# Side-chain preferences at the surface of a Halobellus ArsR family regulator

A lone tryptophan near the C terminus marks the largely nonpolar site considered here on the target, an ArsR family transcriptional regulator from Halobellus. Its partner is an 80-residue minibinder. All structures and outcomes below are computed predictions, and none is measured.

Target sequence: MNERLSVSSFDEQLTAISNLERRRLLLALLNATRNGGLPLDAGAIESDIDERRRRIQLTHVHLPKLVSGGYVDQPRKGSPDRQRLLVTDGPRFDEIRPLLELLEANRGLLPEDWK

Starting binder sequence: SLLKTLINLAENVLDYFEENLDKDRPEVRKAIKDLKEVLKEAEAIYNSGSTDPEELARIYAKIRAVILKALIILIDIFNQ

This is the structural model for those sequences.
């Protein structure tokens, strides 16, 4: 395991899961890394937000944050079908995995607005 | 080991709470207290090398619950 330091990688993990859309995406990625569902279409993940607004937020806010943090990769080759936002786990995904596993294992204890 | 992973998570959450959150909030004070108490117990069990399944199951449940409650407080604060 490479110990290149970060000022506080845990602060970055908390920021990553602080938003419902990012949390849902990261938990879907966790499942996909274990069950062979990569690459994952981030646009297909269930959400309570209007689909047009969600795609704007994913494209301009959430995916850039997760890619910049190293938790998610977005393949360079986009689909010619502009409807797909394909993602994979990033090089730092294993750093956030224990936190995501805790959330997943205790999903029944989470508040409704966390799911 | 699972216990070591949970201890590391709890330590990270405790450090974040002590460094970044307003300790005048009673829910923050309680979370810090609960994290310190469960860490002391979990570290003692970890350092003893215990393989007692009943003791391990109890501490797993306790530390998981304390971490989860703290995370819920944190995310609620982030969303204010």
């Amino acid at each position: 395991m490479n110990e290149r330091l970060s000022v506080s990688s845990f602060d970055e993990q908390l920021t990553a899961i602080s938003n419902l859309e990012r949390r849902r995406l990261l938990l879907a990625l966790l499942n996909a890394t274990r069950n062979g569902g990569l690459p994952l279409d981030a646009g297909a993940i269930e959400s309570d937000i209007d689909e047009r607004r969600r795609r704007i937020q994913l494209t301009h806010v959430h995916l850039p944050k997760l890619v910049s943090g190293g938790y998610v990769d977005q393949p360079r080759k986009g689909s010619p079908d502009r409807q797909r936002l394909l993602v994979t786990d990033g090089p730092r995904f294993d750093e956030i995995r224990p936190l995501l596993e805790l959330l997943e294992a205790n999903r029944g204890l989470l508040p409704e607005d966390w799911k | 080991s699972l216990l070591k992973t949970l201890i590391n998570l709890a330590e990270n959450v405790l450090d974040y709470f002590e460094e970044n959150l307003d300790k005048d909030r009673p829910e923050v004070r309680k979370a810090i207290k609960d994290l310190k108490e469960v860490l002391k117990e979990a570290e003692a069990i970890y350092n003893s090398g215990s393989t007692d399944p009943e003791e391990l199951a109890r501490i797993y449940a306790k530390i998981r619950a304390v971490i989860l409650k703290a995370l819920i407080i944190l995310i609620d604060i982030f969303n204010q």

On the binder's first helix, Thr5 and Leu9 lie against target Pro98, Asn12 and Val13 against target Phe10, and Tyr16 against target Asp11 and Leu14. Its third helix runs from target Leu102, past the tryptophan, Trp114, to target Leu14 and Ser18. Each variant is made from the incumbent, the best design so far, and compared with it.

## The first helix and the nonpolar face

Asn20Arg alters a first-helix residue that has no steady contact with the target. The mutation is predicted to leave the binder binding more tightly. Arg20 forms a salt bridge with target Asp11, probably because its long, positive side chain reaches a carboxylate that asparagine cannot. This variant becomes the incumbent.

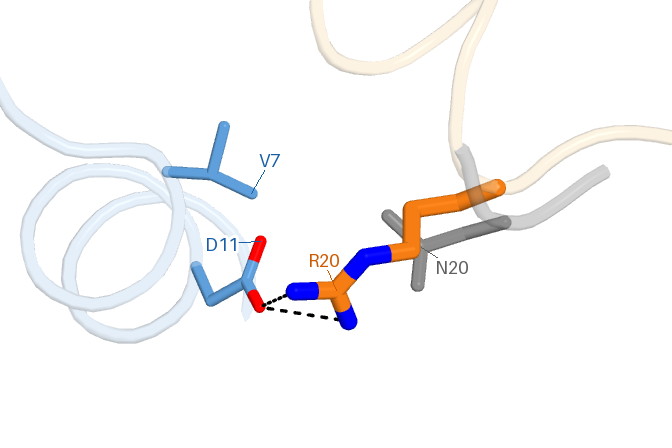
Asn20Arg beside target Val7 and Asp11, with the old side chain gray, the new one orange and target residues blue. The close-ups each come from a single predicted structure, whose polar contacts are dashed; only those that persist from model to model count as bonds in the text.

Leu9Ser and Phe78Asp together replace a first-helix leucine touching target Phe10 and Leu99 and a third-helix ring touching target Leu14 and Ser18. In the prediction, this variant binds far less strongly than the incumbent, and it is set aside. Neither new residue can be placed reliably. Small polar groups probably cover these nonpolar patches poorly, although the two effects cannot be separated.

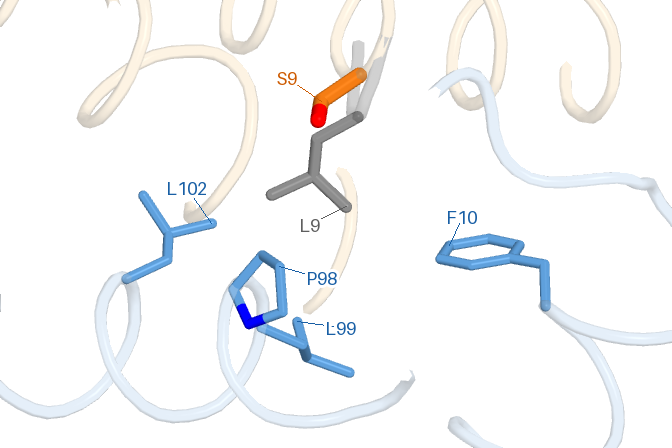
Leu9Ser with target Phe10, Pro98, Leu99 and Leu102.

Asn12Met changes a first-helix neighbour of target Phe10, while Ile72Lys changes a third-helix residue resting on target Pro111 and Trp114. Predicted affinity after the pair stands far below that of the incumbent, and neither is kept. Met12 still meets the phenylalanine. Lys72 retains the proline and hydrogen-bonds to the backbone of target Leu109, but loses the tryptophan. A charge in this nonpolar spot is a plausible cause, though it is not tested alone and other contacts also shift.

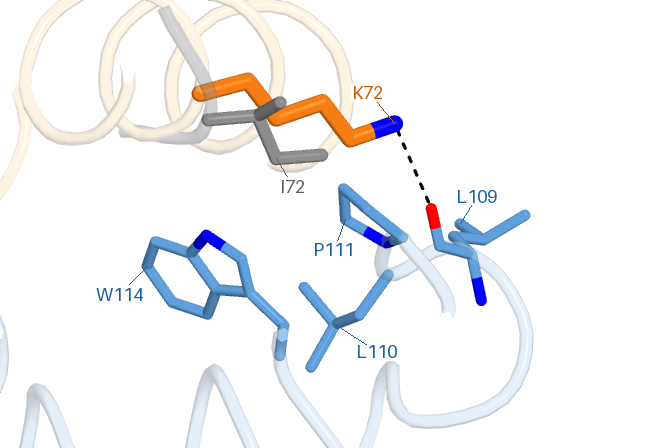
Ile72Lys with target Leu109, Leu110, Pro111 and Trp114.

## Around target Leu102

Arg64Ile replaces a third-helix arginine that only grazes target Leu102 and Asn106. The mutation is expected to leave the binder holding the target more tightly, and it is carried forward. Ile64 settles against target Leu102. The gain may owe more to removing a long, charged side chain from beside a leucine than to the new packing itself.

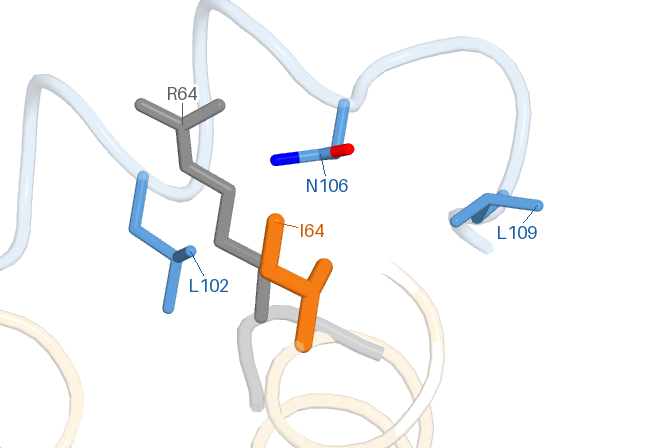
Arg64Ile with target Leu102, Asn106 and Leu109.

Leu6Phe enlarges a first-helix residue in marginal contact with target Leu102. When binding is computed, the variant binds less strongly than the incumbent, so Leu6 stays. The ring does lie against the target leucine, and the contacts do not explain the loss.

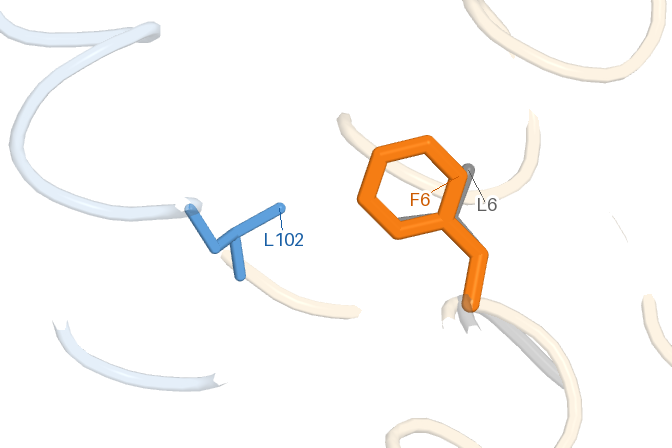
Leu6Phe with target Leu102.

Leu9Ile reshapes the first-helix residue covering target Pro98, Leu99 and Leu102, and Leu74Ala shortens a third-helix residue lying on target Leu14. Modelled affinity stands far above that of the incumbent, and both mutations are adopted. Ile9 keeps the same partners, whereas Ala74 scarcely reaches its own. Binder Phe78 moves from target Leu14 to Thr15, binder Ile64 gains target Asn106, and binder Leu68 gains target Leu110. These shifts suggest that the third helix seats differently, but neither mutation can be credited alone.

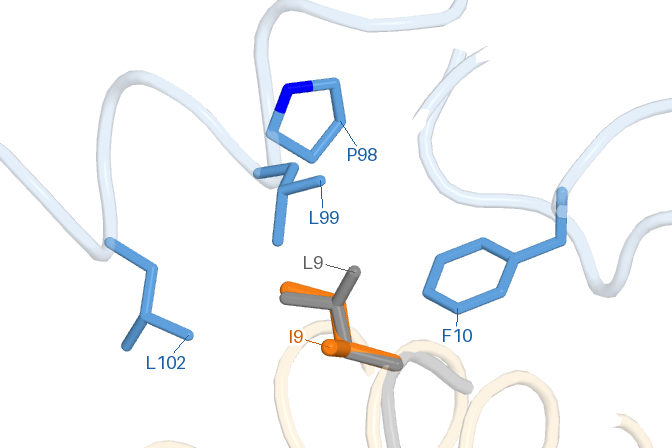
Leu9Ile with target Phe10, Pro98, Leu99 and Leu102.

Leu68Asp changes a third-helix leucine set among target Leu102, Asn106, Leu109 and Leu110. The mutation is predicted to leave the binder binding far less tightly, and it is dropped. Asp68 loses target Leu110 and only brushes the others, while binder Ile9 loses target Leu99. A short carboxylate probably neither fills this leucine-lined hollow nor recovers the cost of shedding water there.

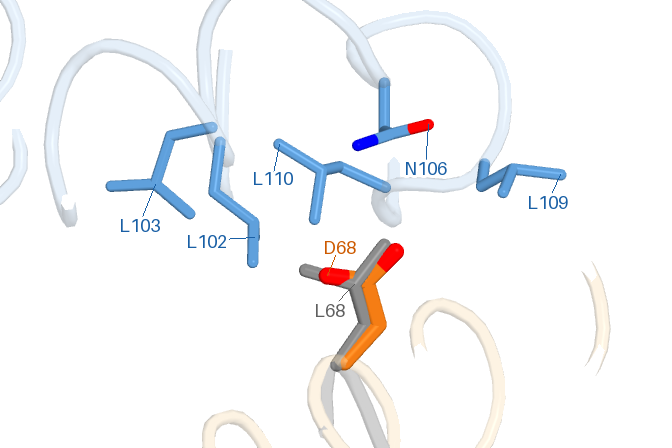
Leu68Asp with target Leu102, Leu103, Asn106, Leu109 and Leu110.

## The target's terminal segments

Ile72Val trims the third-helix side chain that meets target Pro111 and Trp114. The variant is computed to bind about as strongly as the incumbent, which is retained. Valine preserves both contacts, suggesting that a smaller branched, nonpolar residue suffices here.

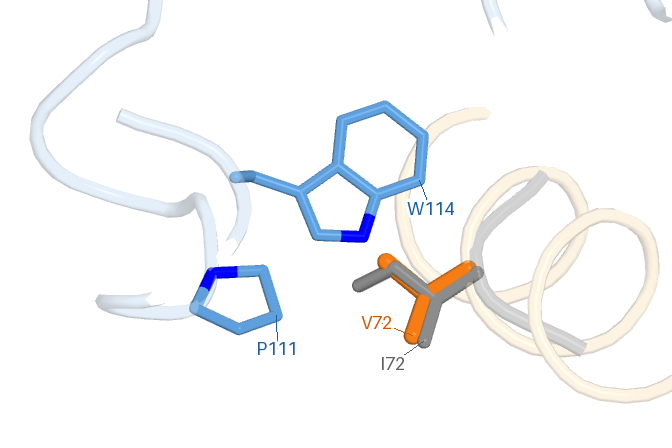
Ile72Val with target Pro111 and Trp114.

Glu11Tyr and Glu19Ile replace first-helix glutamates that lie against target Arg4 and Val7, respectively. Predicted affinity stands roughly level with that of the incumbent, and neither is adopted. Each new residue keeps its predecessor's partner, so these contacts seem not to depend on a negative charge.

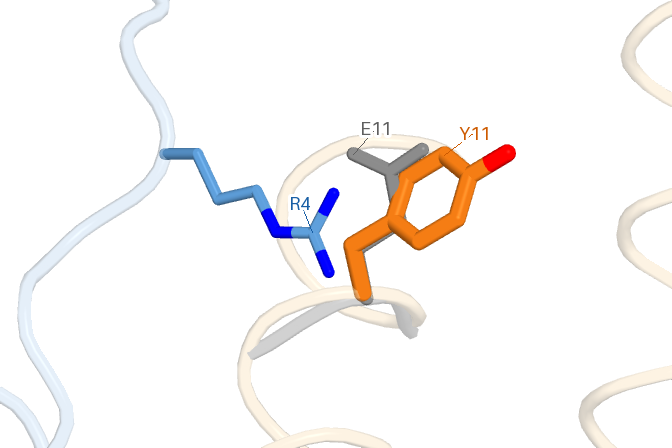
Glu11Tyr with target Arg4.

## The middle of the third helix

Leu71Tyr alters a residue loosely surrounded by target Phe10, Leu14, Leu99, Leu103 and Trp114. The mutation is expected to leave the binder binding far less tightly, and Leu71 stays. Tyr71 presses against target Phe10, Leu14, Ile17 and Leu99 and hydrogen-bonds to target Gln13, but binder Ile9 loses target Pro98, Leu99 and Leu102. The larger ring may act as a wedge, making local contacts at the expense of the first helix.

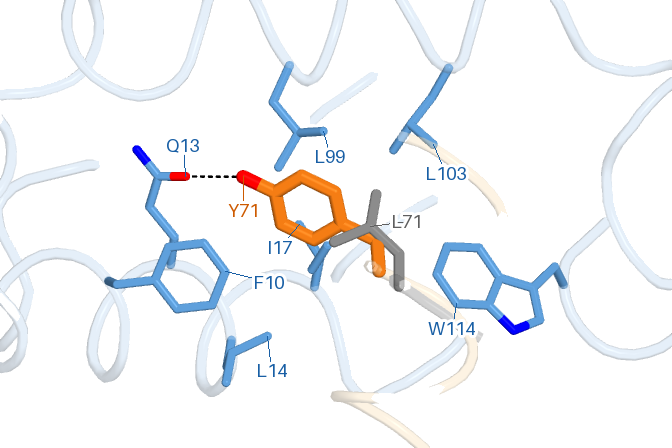
Leu71Tyr with target Phe10, Gln13, Leu14, Ile17, Leu99, Leu103 and Trp114.

Ile67Val shortens a residue one turn earlier, which rests on target Leu102. As modelled, the variant binds about as strongly as the incumbent and does not replace it. Val67 only skims the leucine, which implies that close packing from this position contributes little.

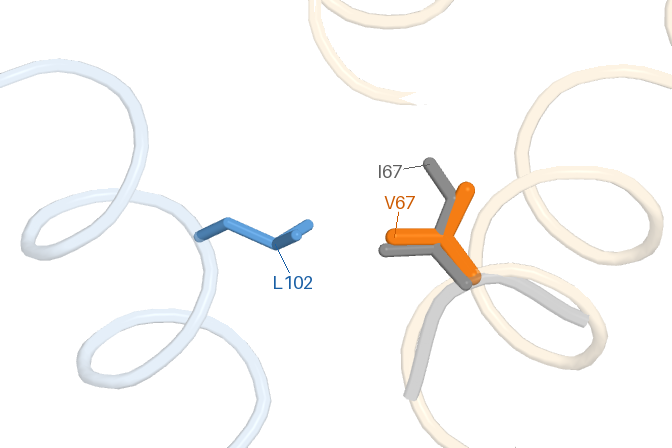
Ile67Val with target Leu102.

## Along the first helix

Thr5Leu and Val13Leu enlarge a residue that grazes target Pro98 and another that lies on target Phe10. Computed affinity stands about level with that of the incumbent, which remains in place. Leu5 now sits against the proline, and Leu13 keeps the phenylalanine. The extra nonpolar bulk appears to be accommodated without net benefit.

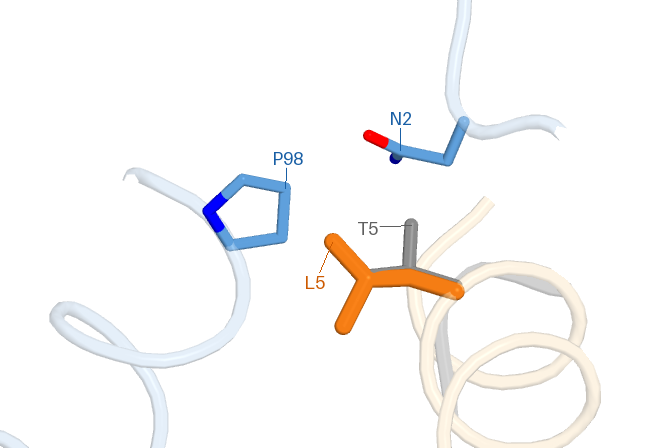
Thr5Leu with target Asn2 and Pro98.

Thr5Asn puts an amide in place of the same threonine at the fringe of target Pro98. The mutation is predicted to leave the binder binding about as tightly, and it is not kept. Asn5 touches and hydrogen-bonds to target Asn2, while binder Ile9 loses target Leu99. Position 5 seems to accept polar and nonpolar side chains alike.

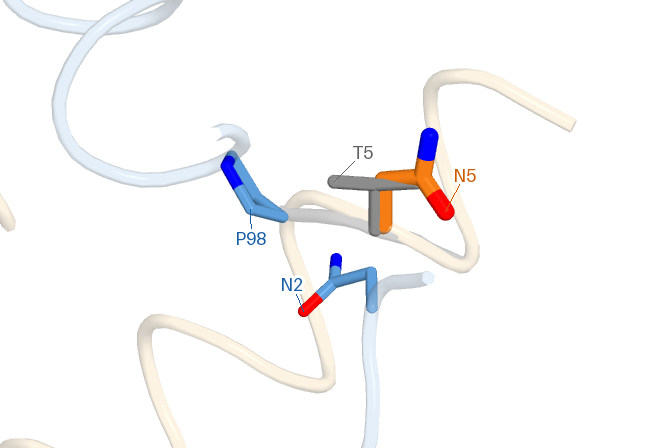
Thr5Asn with target Asn2 and Pro98.

Leu6Tyr returns to the leucine that lightly touches target Leu102. In the prediction, this variant binds about as strongly as the incumbent, so Leu6 stays. Tyr6 lies against target Leu102, but binder Ile64 loses that residue and binder Leu68 loses target Asn106. The changes may offset one another, although they do not explain why tyrosine fares better than phenylalanine.

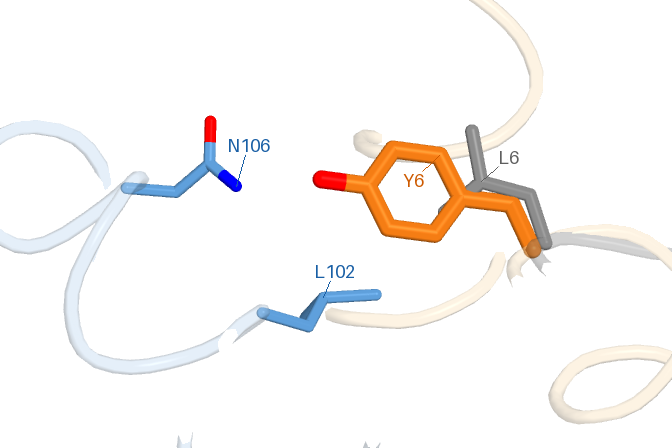
Leu6Tyr with target Leu102 and Asn106.

Val13Leu, at the contact with target Phe10, is next paired with Asp15Tyr, which replaces an aspartate salt-bridged to target Arg4. Expected affinity stands roughly level with that of the incumbent, and neither is carried forward. Leu13 still meets the phenylalanine, while Tyr15 finds no lasting partner. The salt bridge seems dispensable, perhaps because water competes for charges on this target loop.

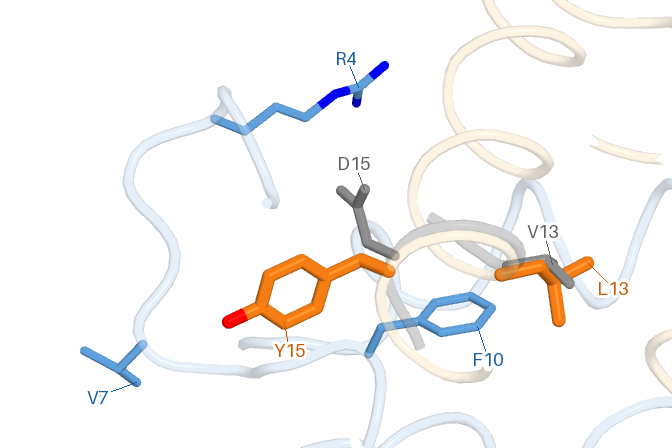
Val13Leu and Asp15Tyr with target Arg4, Val7 and Phe10.

## The third helix and the target's C-terminal region

Glu19Arg reverses the charge of a first-helix neighbour of target Val7, and Leu71Val shortens the third-helix residue in light contact with target Phe10, Leu14, Leu99, Leu103 and Trp114. The pair is predicted to leave the binder binding about as tightly, and the incumbent stays. Arg19 forms a salt bridge with target Asp11, and Val71 meets target Trp114. The bridge may add little because binder Arg20 already engages that aspartate, or any gain may be offset as binder Ile9 and Leu68 lose target Leu99 and Leu110, respectively.

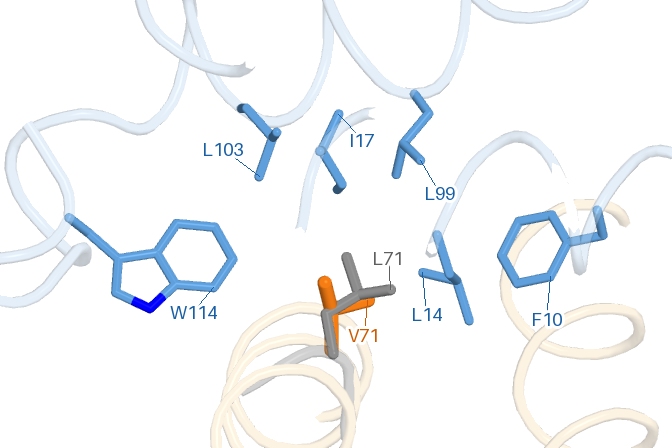
Leu71Val with target Phe10, Leu14, Ile17, Leu99, Leu103 and Trp114.

Ile72Trp places an indole where isoleucine rests on target Pro111 and Trp114. When binding is modelled, the variant binds less strongly than the incumbent, and it is discarded. Trp72 reaches both partners, so lost contacts do not account for the result. Given that valine is tolerated, the large, flat ring may simply fit less well.

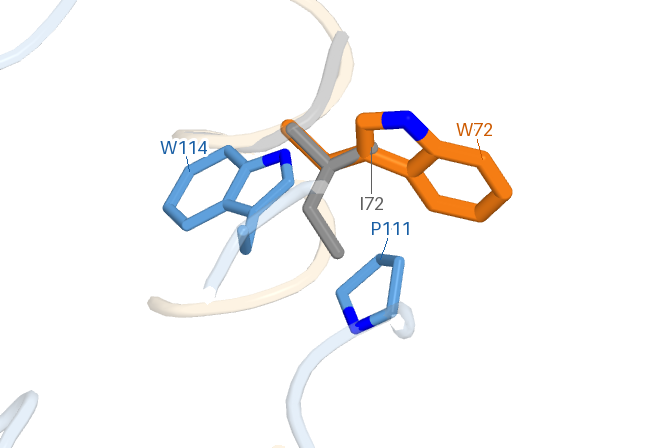
Ile72Trp with target Pro111 and Trp114.

Thr5His changes the first-helix residue bordering target Pro98, and Ile64Ser changes the third-helix residue lying on target Leu102 and Asn106. Predicted affinity stands about level with that of the incumbent, which is retained. His5 has no stable partner, Ser64 only brushes the isoleucine's former partners, and binder Tyr16 gains a hydrogen bond to target Asp11. Unless these changes compensate for one another, the earlier gain at position 64 probably reflects the removal of arginine.

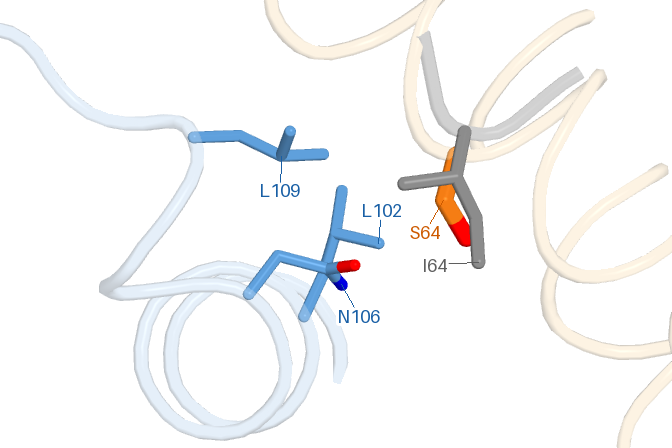
Ile64Ser with target Leu102, Asn106 and Leu109.

## The interface as a whole

The best design of the series carries Leu9Ile, Asn20Arg, Arg64Ile and Leu74Ala. It is predicted to bind far more strongly than the starting design, and its interface is modelled with confidence.

Final binder sequence: SLLKTLINIAENVLDYFEERLDKDRPEVRKAIKDLKEVLKEAEAIYNSGSTDPEELARIYAKIIAVILKALIIAIDIFNQ

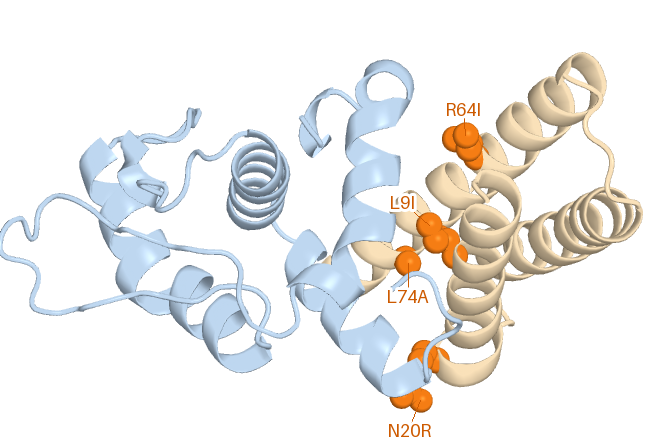
The whole final complex, with the target pale blue, the binder pale orange and the side chains that differ from the start as orange spheres.

The predictions favor a binder that covers the target's nonpolar face with medium-sized aliphatic side chains: isoleucine at position 9 on target Pro98, Leu99 and Leu102; leucine at 68 among target Leu102, Leu109 and Leu110; and isoleucine or valine at 72 on target Pro111 and Trp114. Binder Tyr16, Ile75 and Phe78 extend this cover along the target's N-terminal helix, although none is varied alone. Alanine at 74 is favored in combination with Ile9.

Among charged residues, the predictions favor arginine at binder position 20, opposite target Asp11, and disfavor it at 64. Binder positions 5, 11, 13, 15, 19 and 67 appear permissive for the substitutions tried, many of them made in pairs.

The predictions argue against charged or polar residues at the main nonpolar contacts, most clearly at binder position 68 and, from paired mutations only, at 9, 72 and 78. They also disfavor tyrosine at 71, tryptophan at 72 and phenylalanine at 6. On this surface, added contacts alone do not ensure tighter predicted binding, and a side chain seems to serve best when it lets both binder helices stay seated.